Shaping a minibinder against a C-type lectin domain

A phenylalanine, its ring set on a strand of the target, marks the site studied here on a C-type lectin domain-containing protein from Caenorhabditis elegans. The binder has 65 residues. Every structure and effect described is a computer prediction, and none has been confirmed by experiment.

Target: MLLLLAVSLLGTVTCQTCETGWSVQGLRASGFWCVKVFLGTYTQPQAQAQCEAVGATLSGIQSANDAQVFQSLGLAALGGQSGSFWIGARRRAACQTQRITADCTAQNSFEWTDDTVTGTDGFVWNDKQPDNSDLNSGCAVLLASGPPVQWGNGMWAGAKLDDHVCDFVDKTPANPRRIRGYICGKRSN

Starting binder: DEVEELIEEFLEMMLGQPVVGMTVDKMLEMLKYFLNKNGIDTSKVDPKFLKKAAEYILKKVEEKQ

Folding the sequences together gives this model.
């Protein structure tokens, strides 16, 4: 009350707050970044539309630390169960039908659709990813898992990324990496 | 002084909302951003003082969470 009144009278202090239900994650080019994990079985474009409906975008990842944060939020939302979450990344047009090559590397094959992220430090891929094994994996997911999980021919570590088909609706209950939701971010008020 | 008042304002702002995955370095970046936006040239403030303030703020935020 008194502090808010003093700020009003001075008119110069900039407030940086996230709306109720969102958390301050850190600093982005736009200012303080607010994040929230949502559950739901959606394609990546549908998840993007859900974020937009609340004034947000699918969140990019600024660093390995951010990937760890998103895993923790995802695990909390899943009650400790493992699962994957859509994020704000798309494969570059030049790499859409390319596996990993000299021109399409792990660090440059994708770009953030969240225009507040700078650099490529957030591209923390699981082993051998983003391999584009089906030549159609234009989107990316983050795995939330305490211990690594076995699926197919590999072990998959949490807080790391995999490429994925954008239009995929995941209804595979046996897959410990099943896409269970998405991560939205927006600038603070 | 003005820097101390703004640091107190920043602390109250951070205590008033959920904060996730914070480190001392992230808190320091956010504190500098806030001070700069409110007219402080943080390049002219003792960096050890700012780091200690960020450490204190982080500890308080973690205690409340």

At the outset, the target's Phe32 is surrounded by Phe10 and Met13 from the binder's first helix and Met30 and Tyr33 from its second. Between these helices, binder Gln17 hydrogen-bonds to a target loop, and a short strand carrying Pro18 and Val20 pairs with the backbone of target Val24. Each step edits the incumbent, the best design so far, and is judged against it.

Step 1. Changing glutamine 17 to isoleucine is predicted to be deleterious. In the incumbent, this loop residue hydrogen-bonds to the backbone of target Gln16 and Cys18 and lies against target Thr17 and Val24. The variant cannot be placed reliably on the target. An isoleucine side chain forms no hydrogen bonds, which may explain the loss.

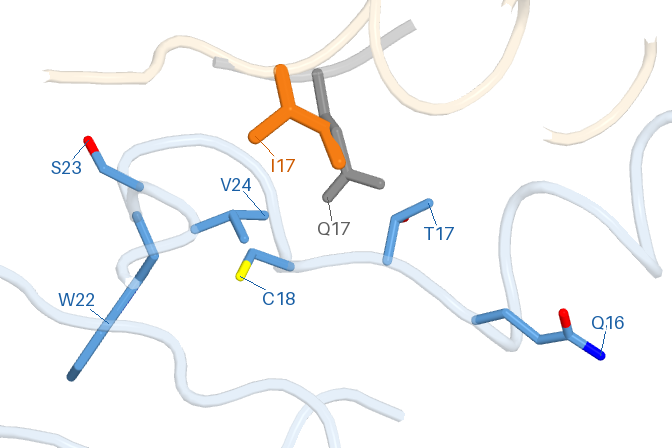
Glutamine 17 to isoleucine near target Gln16, Thr17, Cys18 and Val24, with the old side chain gray, the new one orange and target residues blue. Throughout, dashed lines are the polar contacts of just the one model drawn; a bond that most other predictions lack is treated as absent in the text.

Step 2. Valine 20 to histidine, together with methionine 30 to histidine, ranks far lower. Binder Val20 normally rests against target Ser23, Gln25, Val69 and Leu73, while Met30 covers target Val24, Gly26 and Phe32. No dependable binding arrangement emerges for the variant. Polar rings probably suit these largely nonpolar surfaces poorly, though either edit could be responsible.

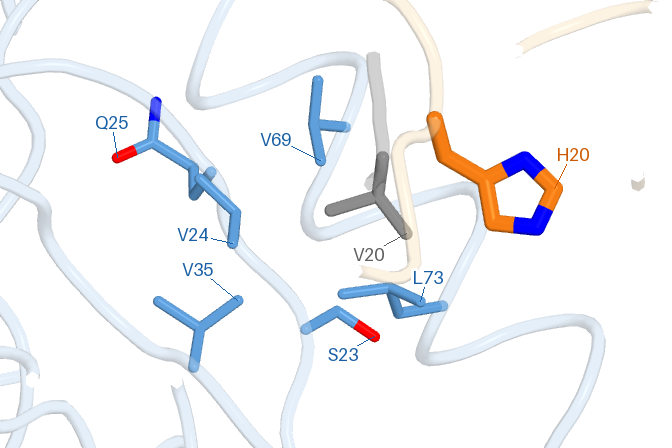
Valine 20 to histidine, overlaid on the earlier design's pose, near target Ser23, Gln25, Val69 and Leu73.

Step 3. With methionine 30 changed to tryptophan, the design ranks worse. The indole keeps target Gly26 and Phe32 and trades Val24 for Leu27, but the whole binder shifts. Its Phe10 and Met13 both leave Phe32, with Met13 moving to target Thr17 and Val24. The large ring seems to make room for itself at its neighbours' expense.

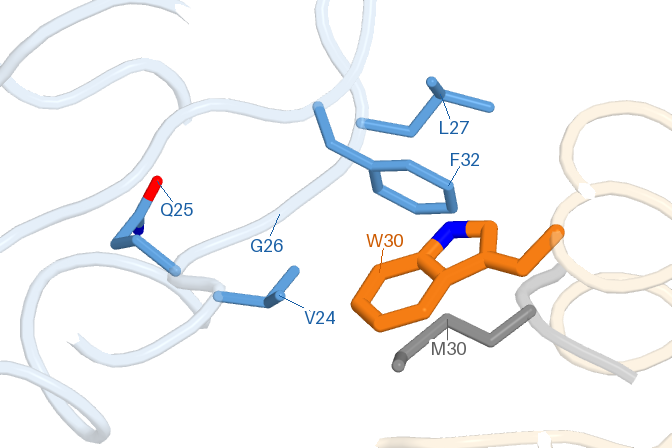
Methionine 30 to tryptophan beside target Val24, Gly26, Leu27 and Phe32.

Step 4. Isoleucine 7 to threonine, paired with methionine 30 to leucine, is predicted to be beneficial, and both edits enter the incumbent. Position 7, in the first helix, has no lasting contact with the target in either form. Leu30 exchanges target Val24 for Leu27 while keeping Gly26 and Phe32, and binder Tyr33 gains target Gln16. Leucine appears to fit without displacing the first helix, but the gain belongs to the pair.

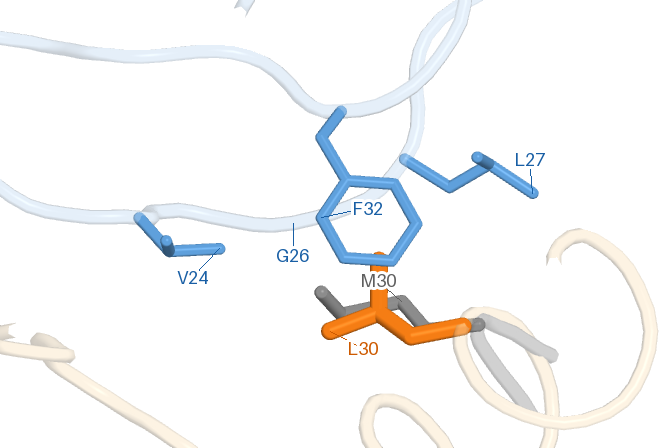
Methionine 30 to leucine beside target Val24, Gly26, Leu27 and Phe32.

Step 5. Phenylalanine 10 to tyrosine ranks much worse. Binder Phe10 meets the ring of target Phe32, whereas the tyrosine variant has no trustworthy placement. The only chemical difference is a hydroxyl, so the site may lack either room for it or a hydrogen-bonding partner.

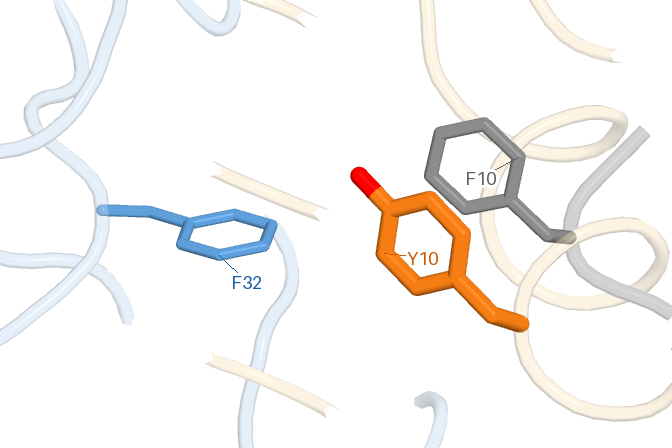
Phenylalanine 10 to tyrosine next to target Phe32.

Step 6. The combination of glutamine 17 to proline and glutamate 29 to serine ranks lower. Pro17 still touches target Thr17 and Val24 but loses the hydrogen bonds to Gln16 and Cys18. Position 29, in the second helix, only grazes target Leu27 before and after. As in step 1, the missing hydrogen bonds are a plausible cause, although serine may also weaken the helix.

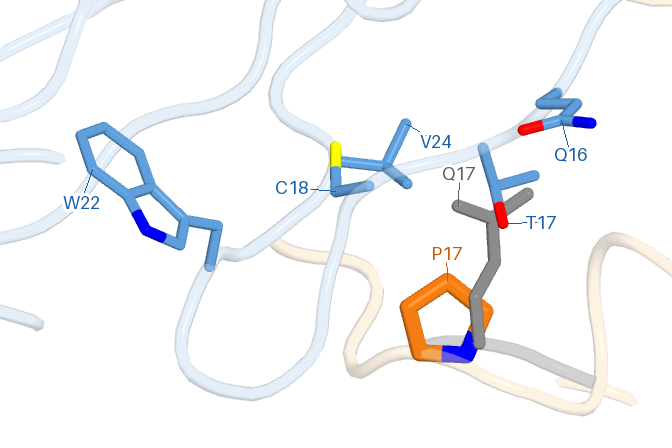
Glutamine 17 to proline near target Gln16, Thr17, Cys18 and Val24.

Step 7. Leucine 6 to phenylalanine, glutamine 17 to phenylalanine and glutamate 29 to glutamine are together predicted to be strongly deleterious. Binder Leu6 and Glu29 only skim target Val13 and Leu27, respectively, so Gln17 has the most contact to lose. The variant's position on the target is uncertain. Removing the amide at 17 again accompanies a decline, but the other edits may contribute.

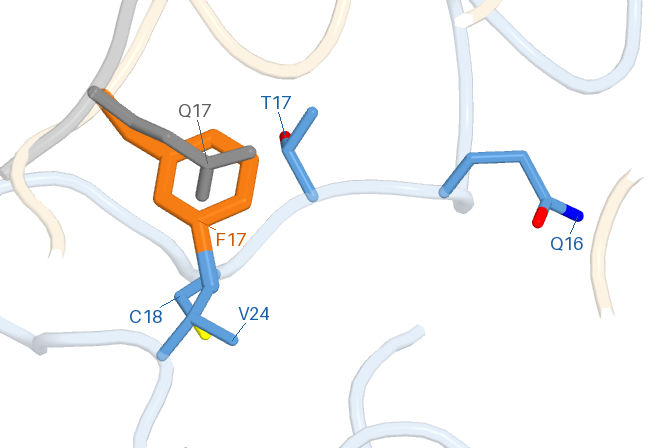
Glutamine 17 to phenylalanine near target Gln16, Thr17, Cys18 and Val24.

Step 8. Proline 18 to glutamine ranks higher and becomes the incumbent. The residue keeps its backbone hydrogen bond to target Val24 and gives up contact with Ser23. Binder Met13 gains target Thr17, while binder Gln17 loses its bond to Gln16 but retains the one to Cys18. These contacts do not explain the gain. Proline is a poor strand former, so replacing it may let the binder's strand sit more comfortably.

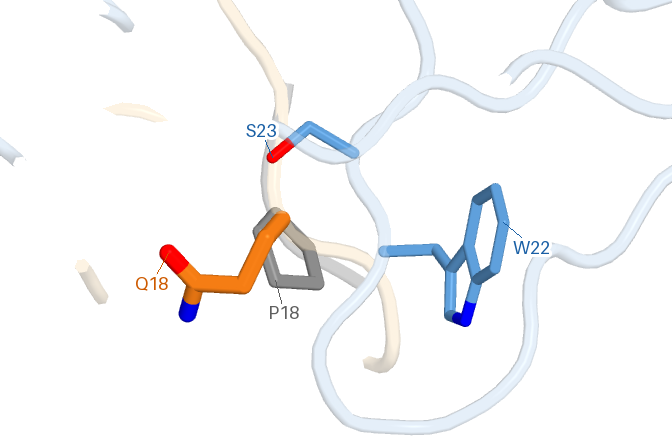
Proline 18 to glutamine beside target Trp22 and Ser23.

Step 9. Glutamate 29 to aspartate, lysine 37 to glutamate and phenylalanine 49 to tyrosine are jointly predicted to be neutral, so the incumbent stays. Asp29 settles against target Leu27, Glu37 brushes target Thr14, and position 49, in the third helix, remains off the interface. Binder Phe34 and Asn38 gain target Val13, and Asn38 hydrogen-bonds to the backbone of Thr14. Extra contacts at the rim evidently do not guarantee a better rank.

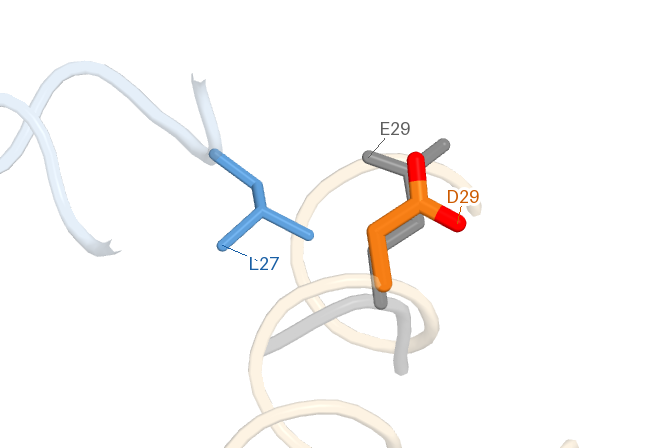
Glutamate 29 to aspartate next to target Leu27.

Step 10. A variant with glutamate 29 to aspartate, tyrosine 33 to tryptophan and asparagine 38 to histidine ranks worse. Trp33 keeps the tyrosine's contacts with target Leu27, Gly31 and Phe32 and also touches Gln16, while binder Met14 reaches Phe32. Asp29 is marginal to the interface, and His38, like the asparagine it replaces, has no consistent partner. The contacts leave this decline unexplained.

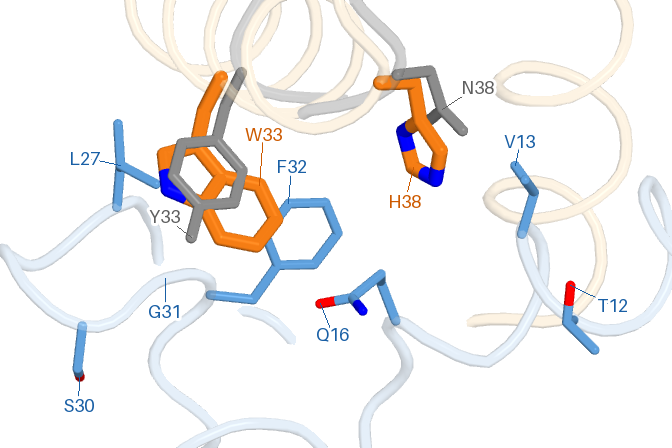
Tyrosine 33 to tryptophan and asparagine 38 to histidine, with target Val13, Gln16, Leu27, Gly31 and Phe32.

Step 11. Glutamine 18 to arginine ranks about level with the incumbent and is not kept. The backbone hydrogen bond to target Val24 persists, although binder Val20 loses target Ser23. Since both glutamine and arginine serve where proline did less well, this position seems to contribute mainly through its backbone.

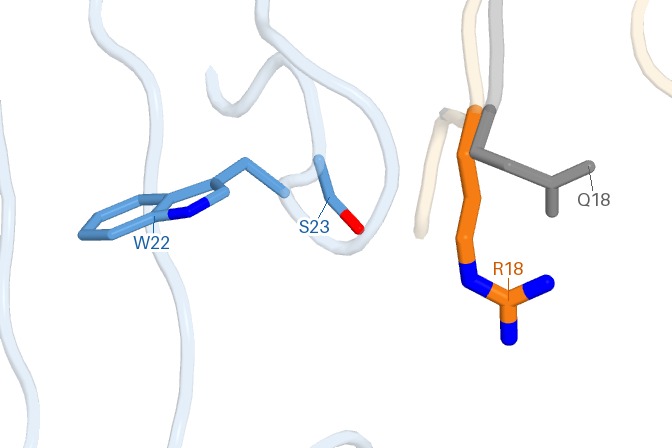
Glutamine 18 to arginine beside target Trp22 and Ser23.

Step 12. Leucine 6 to tyrosine, leucine 30 to tyrosine and asparagine 38 to glutamate rank far lower as a set. Of the original residues, only Leu30 holds the target steadily, at Gly26, Leu27 and Phe32. The variant yields no reliable complex. Crowding at position 30 would agree with the tryptophan result, though the tyrosine there is not tested alone.

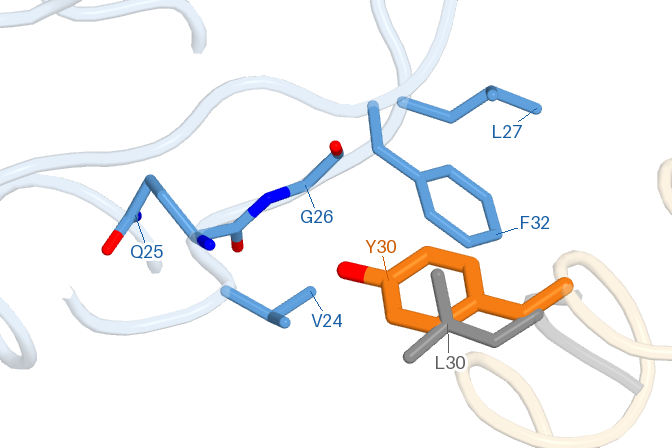
Leucine 30 to tyrosine beside target Val24, Gly26, Leu27 and Phe32.

Step 13. Leucine 30 to valine is predicted to be strongly deleterious. Val30 touches target Gly26 and Phe32 but no longer reaches Leu27. The losses spread: binder Phe10 leaves Phe32, and binder Val20 leaves target Ser23 and Val69. Valine is shorter and branches at the beta carbon, so it probably fills the space poorly and supports the helix less well.

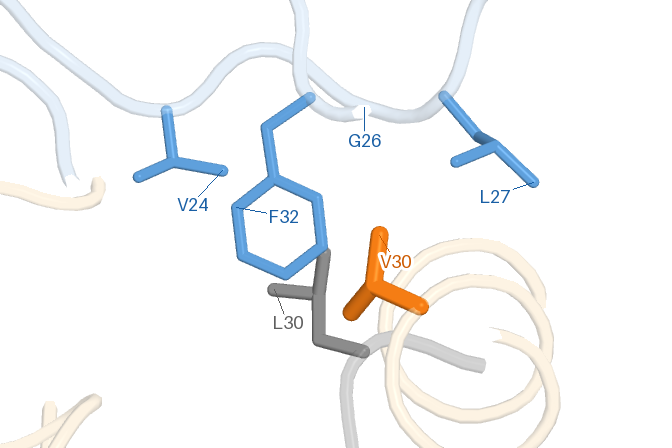
Leucine 30 to valine beside target Val24, Gly26, Leu27 and Phe32.

Step 14. Returning leucine 30 to methionine is predicted to be neutral, and leucine stays. Met30 regains target Val24 in place of Leu27 and keeps Gly26 and Phe32. Either side chain appears to fill the space adequately, which cautions against crediting leucine alone for step 4.

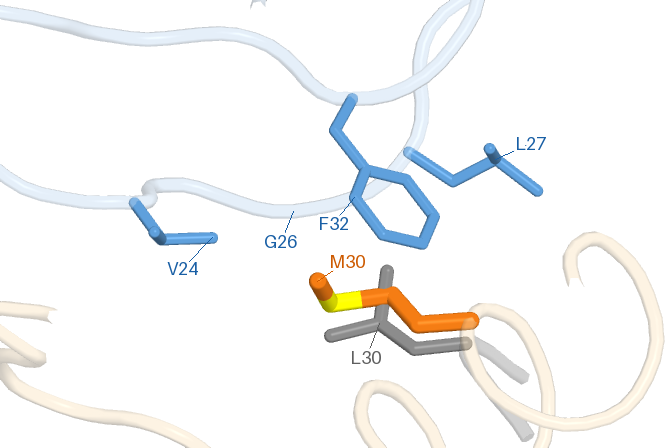
Leucine 30 to methionine beside target Val24, Gly26, Leu27 and Phe32.

Step 15. With glutamate 2 to arginine, methionine 13 to arginine and glutamine 17 to glutamate, the design ranks far worse. Position 2 stays away from the target, and Glu17 preserves the glutamine's contacts, including the bond to target Cys18. Binder Arg13, however, abandons target Gln16, Thr17 and Phe32 for Val13. Losing the methionine's nonpolar cover is the likeliest cause, though the new charges elsewhere may matter.

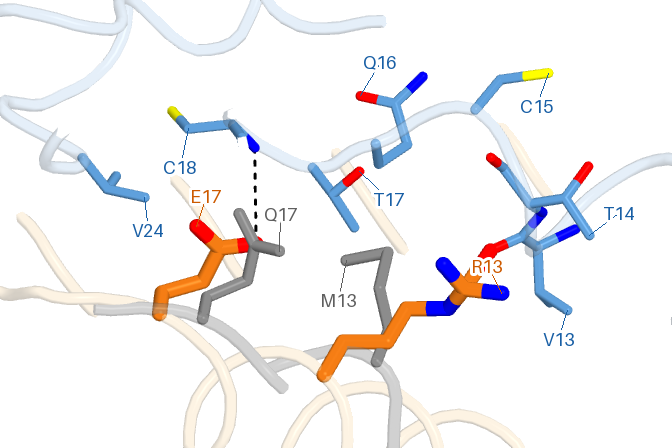
Methionine 13 to arginine and glutamine 17 to glutamate, with target Val13, Gln16, Thr17, Cys18 and Val24.

Step 16. Phenylalanine 10 to leucine, glycine 21 to serine and leucine 30 to isoleucine together rank much lower. Binder Leu10 falls short of target Phe32, and Ile30 retains only that ring, losing Gly26 and Leu27. Ser21, in the loop after the strand, adds hydrogen bonds to target Asn65 and Ser72 and leans on Val69, but binder Val20 loses Val69 and Ser23. The new polar contacts apparently cannot offset the thinner hydrophobic packing.

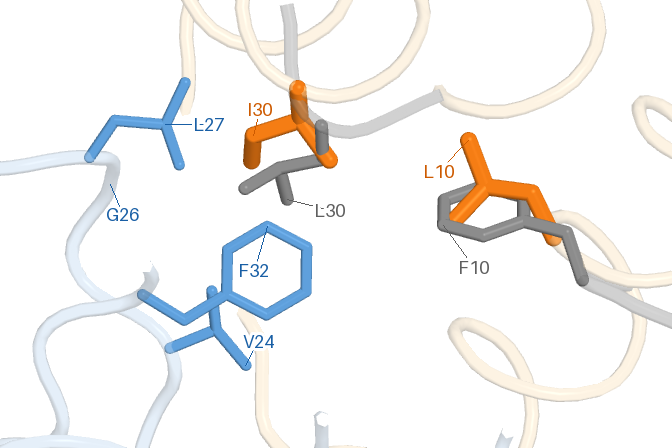
Leucine 30 to isoleucine and phenylalanine 10 to leucine, with target Val24, Gly26, Leu27 and Phe32.

Step 17. Glutamate 12 to leucine, valine 19 to isoleucine and isoleucine 57 to threonine rank better, and all are carried forward. Positions 12 and 57, in the first and third helices, make no regular target contact, and Ile19 on the strand only grazes target Val24. Elsewhere, binder Glu9 and Phe34 gain target Val13, Asn38 bonds to the backbone of target Thr14, and Met13 loses target Thr17. Similar rim contacts brought no gain in step 9, so the benefit may be indirect, and no single edit can claim it.

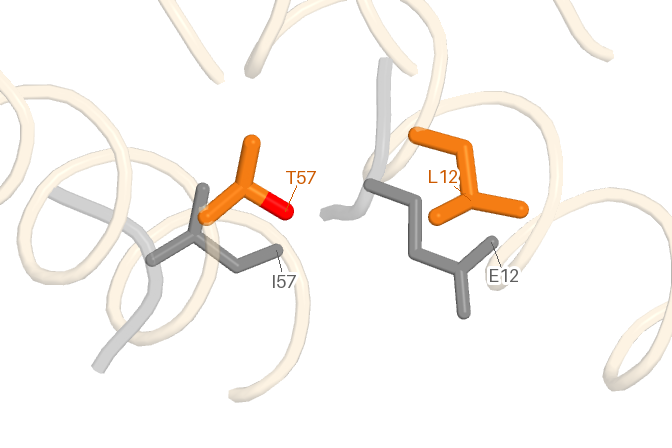
Glutamate 12 to leucine and isoleucine 57 to threonine, with no target residue close enough to draw.

This last incumbent is the best design overall. It ranks far higher than the starting binder, and its interface is predicted with confidence. It carries Thr7, Leu12, Gln18, Ile19, Leu30 and Thr57.

Final binder: DEVEELTEEFLLMMLGQQIVGMTVDKMLELLKYFLNKNGIDTSKVDPKFLKKAAEYTLKKVEEKQ

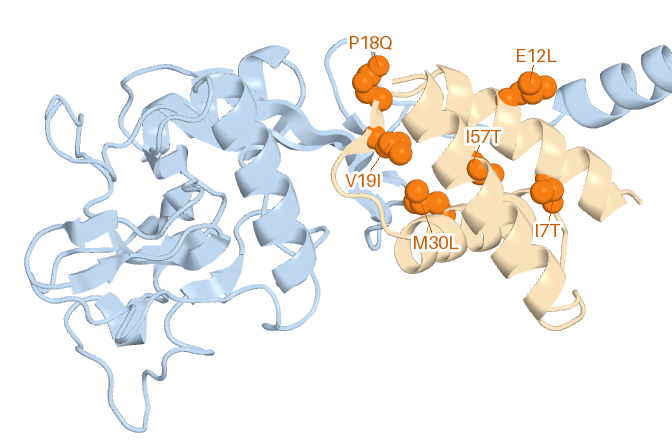
The final complex, with the target pale blue, the binder pale orange and the side chains that differ from the start as orange spheres.

The predictions favor a close hydrophobic enclosure of target Phe32 by binder positions 10, 13, 30 and 33. Position 10 does best with phenylalanine, and even an added hydroxyl is costly. Position 30 suits leucine or methionine, whereas designs with aromatic or beta-branched residues there rank lower. Methionine 13 and tyrosine 33 are worth keeping, although their replacements were tried only alongside other edits.

Along the target's loop and strand, the predictions favor glutamine at binder position 17, bonded to the backbone of Cys18, over a nonpolar residue. Position 18 pairs with target Val24 and accepts glutamine or arginine more readily than proline. A compact nonpolar residue at 20 appears suited to target Val69 and Leu73. Binder Lys26 forms a salt bridge with target Asp66 and hydrogen bonds to Gln25 and Asn65 in both the starting and final designs, but its importance is untested. Above all, the predictions argue against loosening the packing around target Phe32, even in exchange for new contacts at the rim.